Changing a minibinder against stringent starvation protein B

The starting design is an 88-residue minibinder that meets its target, stringent starvation protein B, through three strands and nearby loops. All structures and binding outcomes here come from computer prediction, and none has been measured in an experiment.

Target sequence: MIDKILNDTNFINLMQKGIYECLQILIKEDIEFSILVNTKFVTLEPHLPKEIDMISNNPYCVFALGGYTFKSIILNHENIEFHAGFGPDDFATFVKVDLGAITQIQVSDNIIFVNFSNYFKKHNDQKHKEKSMNAFLNNPSNKDILKK

Starting binder sequence: MRRTVTVDVTARGRRYRLRLEFDEDDDGNVSNPQAIVRRLDADAEPVTAPVVARSRIDDDGDLIVFFSVKLPGLNGWVRVPVTDEELN

Here is the predicted structure of the unmutated complex.
Amino acid sequence: MIDKILNDTNFINLMQKGIYECLQILIKEDIEFSILVNTKFVTLEPHLPKEIDMISNNPYCVFALGGYTFKSIILNHENIEFHAGFGPDDFATFVKVDLGAITQIQVSDNIIFVNFSNYFKKHNDQKHKEKSMNAFLNNPSNKDILKK
Amino acid sequence: MRRTVTVDVTARGRRYRLRLEFDEDDDGNVSNPQAIVRRLDADAEPVTAPVVARSRIDDDGDLIVFFSVKLPGLNGWVRVPVTDEELN
């Protein structure tokens, strides 16, 4: 019932646009912020080593975008990218987050925006992966690989 | 246009000289980064190091480039600060 609206593509796009506009305002006004994100839609370049990989081990993560990291922000309509350091040695990586996967925007520990949608990437990517896997599974040589 | 910047950095007590090379297009997009790194506090030859770069144009129209470099002998990548004056 509520899931119809939270999973609706138009509602997801509405929330993503709201996130974009909110972040635009904060960046233009030079206001540092934090974002709570669904880690499924976070990309790192390079990847974190296992001993400090807080992203892969948690379904949600807070990124505090202040100081150097704030200055490094590149905001696009689909994602936000920033240059962050992790762990005791300040392991450097570029972090890219889908805007639709941002669940909260916080300023000075106050939530100023909540994204209520259940974000997902478009279905055609899902269908393409399913078609590719089905073709892979229906190939006799590939079926033997999967049985092992 | 291929550009080159040389910077010295200290990371975890070790001193390095980095030659950072990259292509810049007319829109300020950066591609094909390369890092040649030499450790200064040891008898070491220069080596090519893994590097990732990102760029943007600031409010004054100046290029800002952000580099991550995997320095030899360290377990991990470091942020290499490059000032606007070093680029421009």

On the binder's fifth strand, Val52 rests against target Glu45 and Phe94, Arg54 forms salt bridges with Glu45 and Glu81, and Arg56 hydrogen-bonds to the backbone of Lys71. On the sixth, binder Phe66 lies across target Tyr68, Lys71, Ser72 and Phe94, while binder Ser68 hydrogen-bonds to His83. Binder Trp77, in a loop, touches target Pro46, Phe91 and Ala92. Arg79 on the seventh strand and Arg12 in another loop pair with the target's Asp90 and Asp89, respectively.

Step 1. Changing binder Gly76 to Ala is predicted to weaken binding. The loop glycine only grazes target Phe91, and with alanine there the complex can no longer be placed reliably. Glycine allows backbone angles that other residues resist, so the loop may not accommodate a methyl group in this particular sequence, but the contacts do not establish a cause.

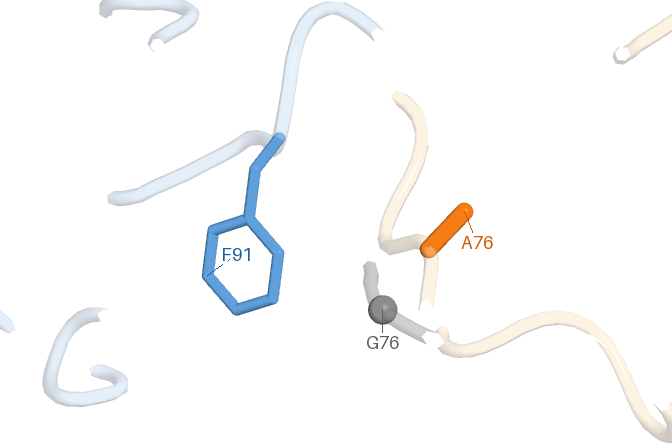
Binder Gly76 to Ala near target Phe91, with the old side chain in gray, the new one in orange and target residues in blue. Each close-up shows one of several predicted models, with close polar atoms joined by dashes; the discussion ignores those that don't recur across predictions.

Step 2. Gln34 to Thr, on the binder's fourth strand, leaves predicted affinity about the same. Neither side chain makes a lasting contact with the target. Elsewhere, binder Arg12 trades its salt bridge with target Asp89 for a hydrogen bond to that residue's backbone, at no evident cost. The starting design remains the best design so far.

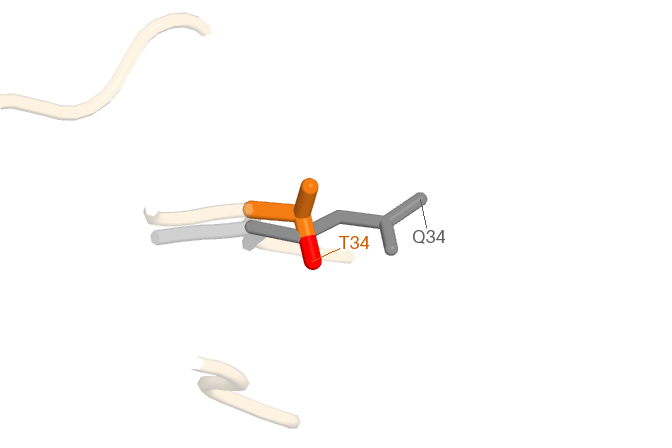
Binder Gln34 to Thr, with no target residue close enough to be drawn.

Step 3. With Trp77 changed to Tyr, the design is a better predicted binder. Like the tryptophan, the tyrosine sits against target Pro46, Phe91 and Ala92, and its backbone hydrogen-bonds to the backbone of Ala92. Since the contacts are the same, they do not explain the gain. Perhaps the smaller ring fits more comfortably while still offering a flat face to the proline and phenylalanine. Tyr77 is carried forward.

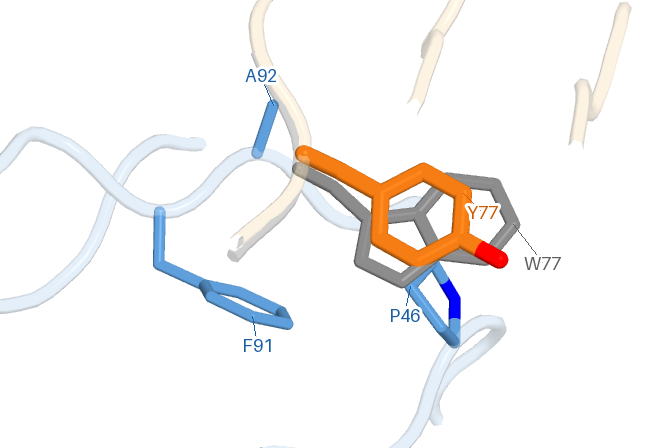
Binder Trp77 to Tyr, with target Pro46, Phe91 and Ala92.

Step 4. Predicted affinity decreases when binder Phe66 is changed to Arg. The phenylalanine occupies a patch formed by Tyr68, Lys71 and Ser72 of a target helix and Phe94 of a target strand, whereas the arginine variant finds no dependable docking position. The likely trouble is that a flexible, charged side chain replaces a nonpolar ring between aromatic neighbors, and brings positive charge close to Lys71. Phe66 stays.

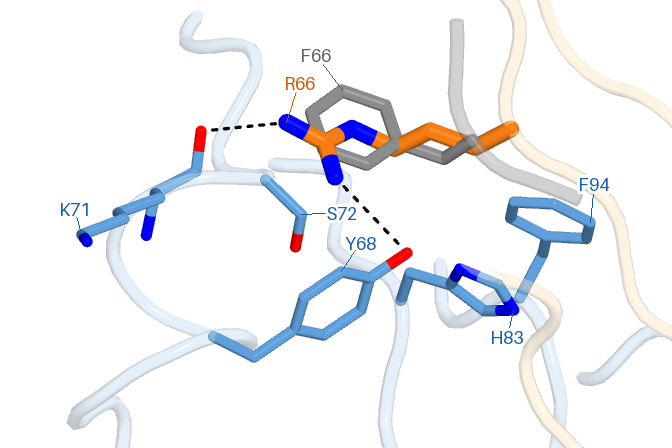
Binder Phe66 to Arg, with target Tyr68, Lys71, Ser72, His83 and Phe94.

Step 5. Arg56 to Asp and Phe67 to Leu, made together, are predicted to destabilize the complex greatly. In the best design so far, binder Arg56 hydrogen-bonds to the backbone of target Lys71 and Ile73 and leans on Ile74, while binder Phe67 only brushes His83 and Phe94. With both changes, the binder's placement becomes uncertain. Aspartate is short and cannot donate those hydrogen bonds, which makes it a natural suspect. However, leucine could also disturb the strand that carries Phe66, and the two effects cannot be separated. Both changes are dropped.

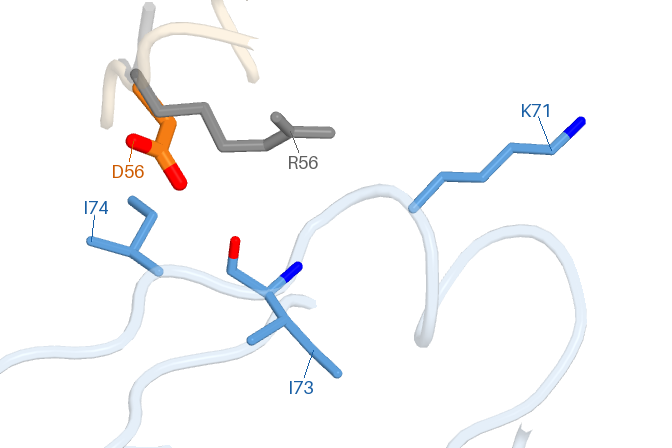
Binder Arg56 to Asp, with the variant laid onto the earlier design's pose beside target Lys71, Ile73 and Ile74.

Step 6. Changing binder Tyr77 to Ile gives a much poorer predicted binder. Tyrosine covers target Pro46 and Phe91 and pairs its backbone with Ala92, but isoleucine yields no trustworthy arrangement of the complex. As both tryptophan and tyrosine support this contact, the position seems to need an aromatic ring, beyond being simply hydrophobic. Isoleucine's branch close to the backbone might also hinder the pairing with Ala92. Tyr77 is retained.

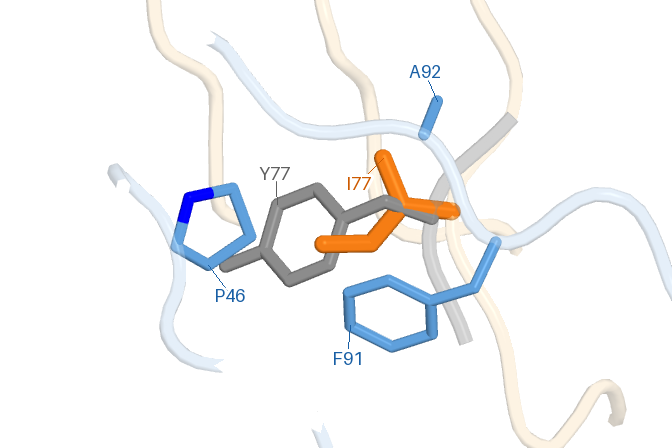
Binder Tyr77 to Ile, with the variant laid onto the earlier design's pose beside target Pro46, Phe91 and Ala92.

Step 7. Predicted binding is weaker with binder Phe67 changed to Tyr. Both residues make only glancing contact with target His83 and Phe94, so the interface offers no clear explanation. The added hydroxyl may be poorly accommodated within the binder itself. The change is not kept.

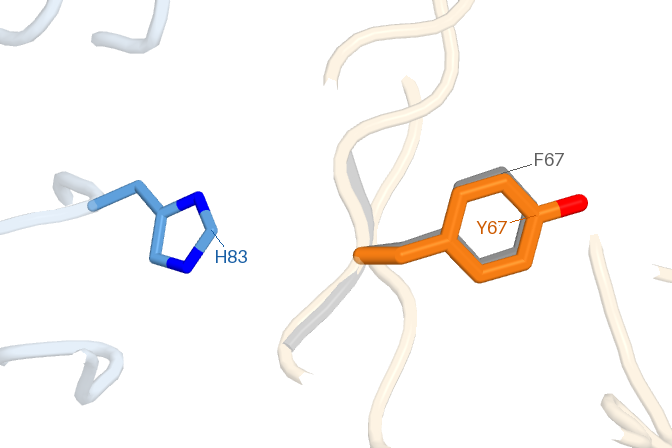
Binder Phe67 to Tyr, with target His83.

Step 8. Pro81 to Met, on the binder's seventh strand, is predicted to strengthen binding. The proline has no consistent contact with the target, whereas methionine reaches the ring of target Tyr68. A long, flexible nonpolar side chain suits an aromatic face, and removing proline may also ease the strand's geometry. Binder Arg79 stops resting against target His83, but the balance is favorable, and Met81 joins Tyr77 in the best design so far.

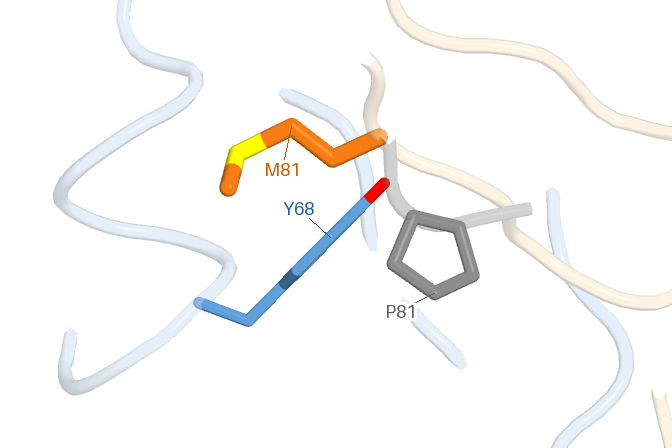
Binder Pro81 to Met, with target Tyr68.

Step 9. Phe67 to Tyr, now in the binder carrying Met81, again lowers predicted affinity. The ring still only skims target His83 and Phe94. Binder Arg79 gains a hydrogen bond to the backbone of His83, yet the design fares worse overall. The same result in two backgrounds suggests a real preference for phenylalanine over tyrosine, although the contacts do not show why. Phe67 stays.

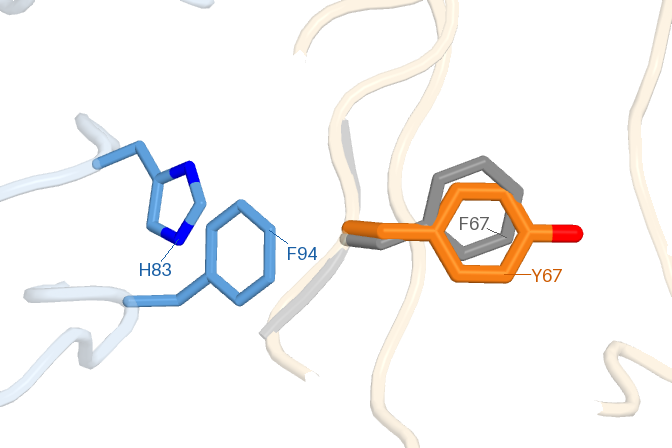
Binder Phe67 to Tyr, with target His83 and Phe94.

Step 10. Changing binder Arg12 to Pro is predicted to weaken binding sharply. The arginine lies against target Asp89 and forms a salt bridge with it, and the proline variant has no convincing bound position. Losing the charge is one possible cause, but that salt bridge disappeared harmlessly in step 2. Proline also restricts the backbone and removes its amide hydrogen, so a distorted loop may be the better explanation. Arg12 is kept.

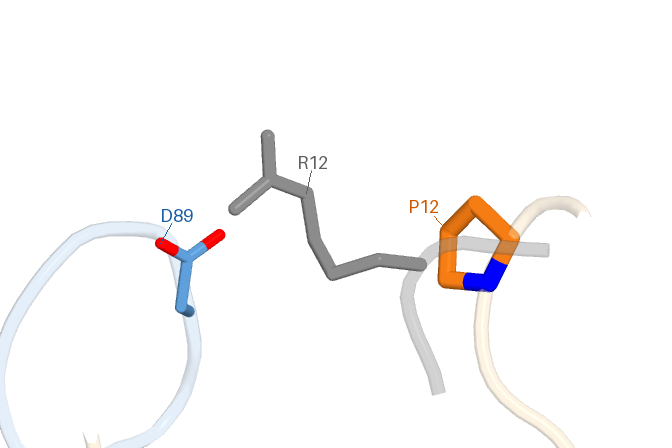
Binder Arg12 to Pro, with the variant laid onto the earlier design's pose beside target Asp89.

Step 11. With Arg79 changed to Phe, the design is a far poorer predicted binder. The binder's arginine runs along target Tyr68 and Ala92 and forms a salt bridge with Asp90. With phenylalanine, the prediction no longer settles on a reliable complex. Arginine probably suits this spot because it combines a long stem for packing with a charged tip for the aspartate, while a rigid, neutral ring can offer only packing. The change is discarded.

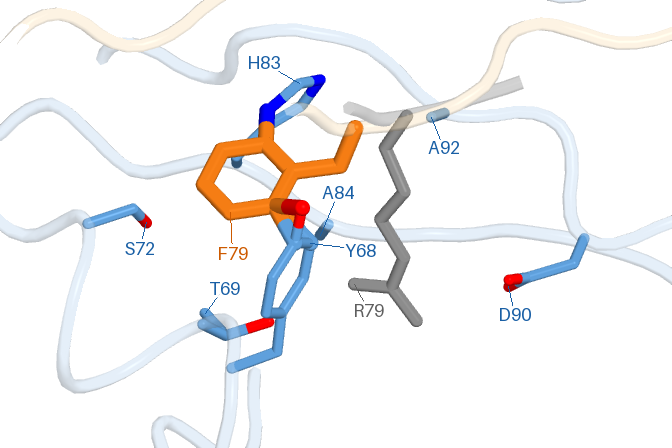
Binder Arg79 to Phe, with target Tyr68, Thr69, Ser72, His83, Ala84, Asp90 and Ala92.

Step 12. Gly76 to Ala, made this time in the binder with Tyr77 and Met81, produces a large increase in predicted affinity. Alanine touches target Phe91 only lightly, as glycine did, so the contacts do not account for the gain. The same change was unfavorable in step 1, which shows that its effect depends on the rest of the sequence. Alanine may steady the loop once the neighboring tryptophan has become tyrosine, though Met81 could also matter. Ala76 is carried forward.

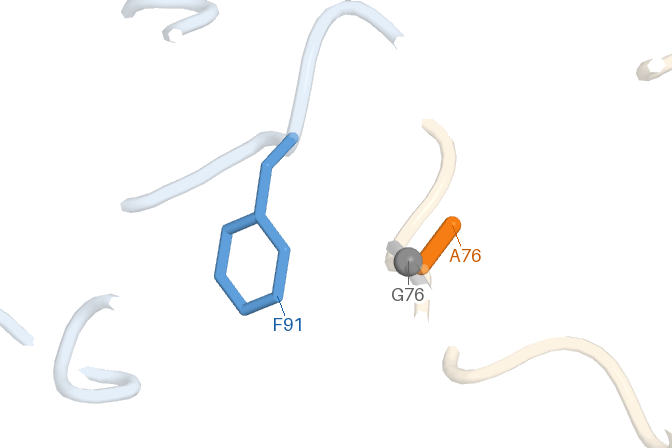
Binder Gly76 to Ala, with target Phe91.

Step 13. Changing Arg19 to His, on the binder's second strand, makes no appreciable difference to predicted binding. Neither residue engages the target in a sustained way, which fits the lack of effect. The best design so far keeps Arg19.

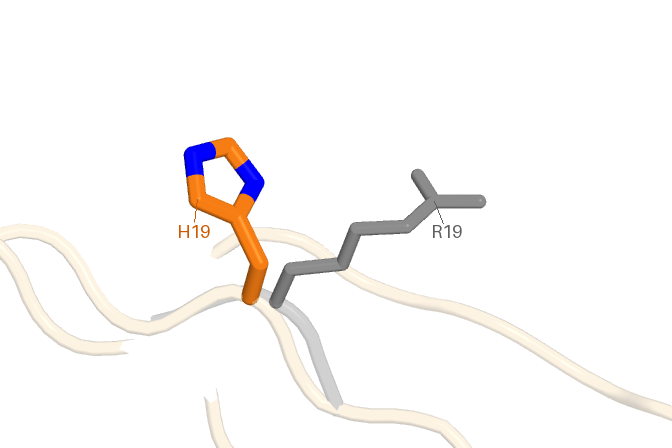
Binder Arg19 to His, with no target residue close enough to be drawn.

Step 14. Asn75 to Lys and Val78 to Thr together are predicted to stabilize the complex. Binder Asn75 makes marginal contact with target Pro49 and Phe91, and the lysine retains only that with Phe91. At binder position 78, threonine brushes target Ala92 just as valine did. The binder shifts on the target, so that its Ala76 now sits against Phe91, while the side chains of its Tyr77 and Arg79 draw away from Ala92. The gain may come from this reseating, and lysine's charge might suit the acidic target loop nearby, although no salt bridge appears. Neither change can be credited alone, and both are kept.

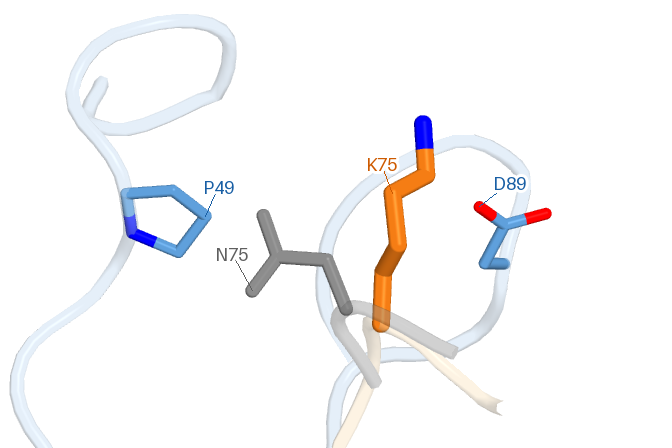
Binder Asn75 to Lys, with target Pro49 and Asp89.

Step 15. Predicted affinity holds roughly steady with binder Glu24 changed to Val and Glu85 to Asp. The first lies on the second strand and the other in a loop, and neither position makes a persistent target contact before or after. The pair is not adopted.

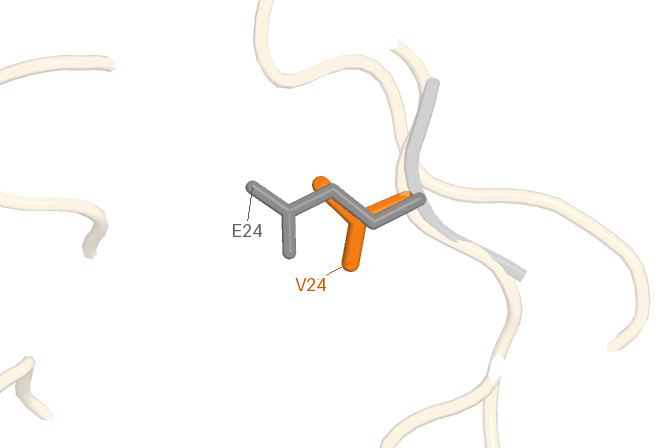
Binder Glu24 to Val, with no target residue close enough to be drawn.

Step 16. Changing binder Arg12 to Phe leaves predicted binding essentially unchanged. The salt bridge with target Asp89 goes, and the phenyl ring lies against that residue instead. A positive charge therefore seems dispensable here, at least in this background, which supports the idea that proline's problem in step 10 lies in the backbone. With no gain, Arg12 remains.

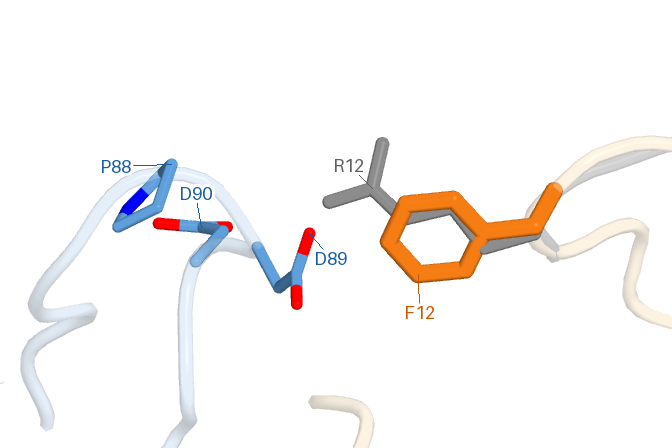
Binder Arg12 to Phe, with target Pro88, Asp89 and Asp90.

The best design overall is the one from step 14, which carries Asn75 to Lys, Gly76 to Ala, Trp77 to Tyr, Val78 to Thr and Pro81 to Met. It is a far better predicted binder than the starting design, and its interface is modelled with confidence.

Final binder sequence: MRRTVTVDVTARGRRYRLRLEFDEDDDGNVSNPQAIVRRLDADAEPVTAPVVARSRIDDDGDLIVFFSVKLPGLKAYTRVMVTDEELN

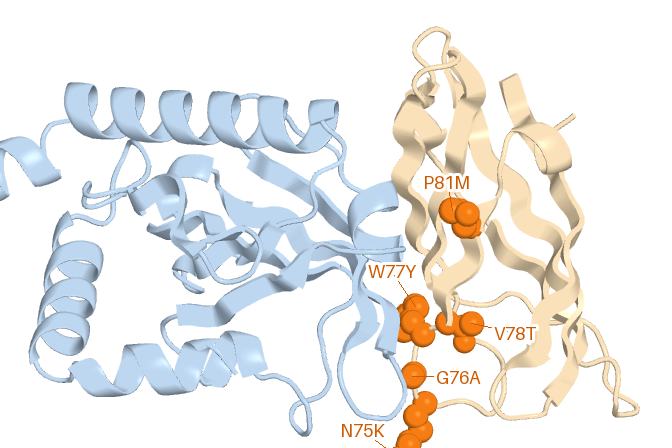
The whole final complex, with the target in pale blue, the binder in pale orange and the side chains that differ from the start as orange spheres.

Against this target, the predictions favor aromatic rings at two binder positions: phenylalanine at 66, between target Tyr68 and Phe94, and tyrosine at 77, against Pro46 and Phe91 with its backbone paired to Ala92. They also favor arginine at binder position 79, reaching target Asp90, and methionine at 81, adding cover to target Tyr68. Alanine at binder position 76 is favored once Tyr77 and Met81 are present, and Lys75 with Thr78 helps as a pair.

Around this core, binder Val52 meets target Glu45 and Phe94, Arg54 pairs with target Glu45 and Glu81, Ser68 hydrogen-bonds to target His83 and Ala92, and Arg56 reaches the backbone of target Lys71. These are sensible to preserve, although none was changed on its own. Binder position 12 accepts either arginine or phenylalanine beside target Asp89, and the changes away from the interface bring no predicted gain. The predictions argue against proline at binder position 12, arginine at 66, tyrosine at 67, isoleucine at 77, phenylalanine at 79, and aspartate at 56 combined with leucine at 67.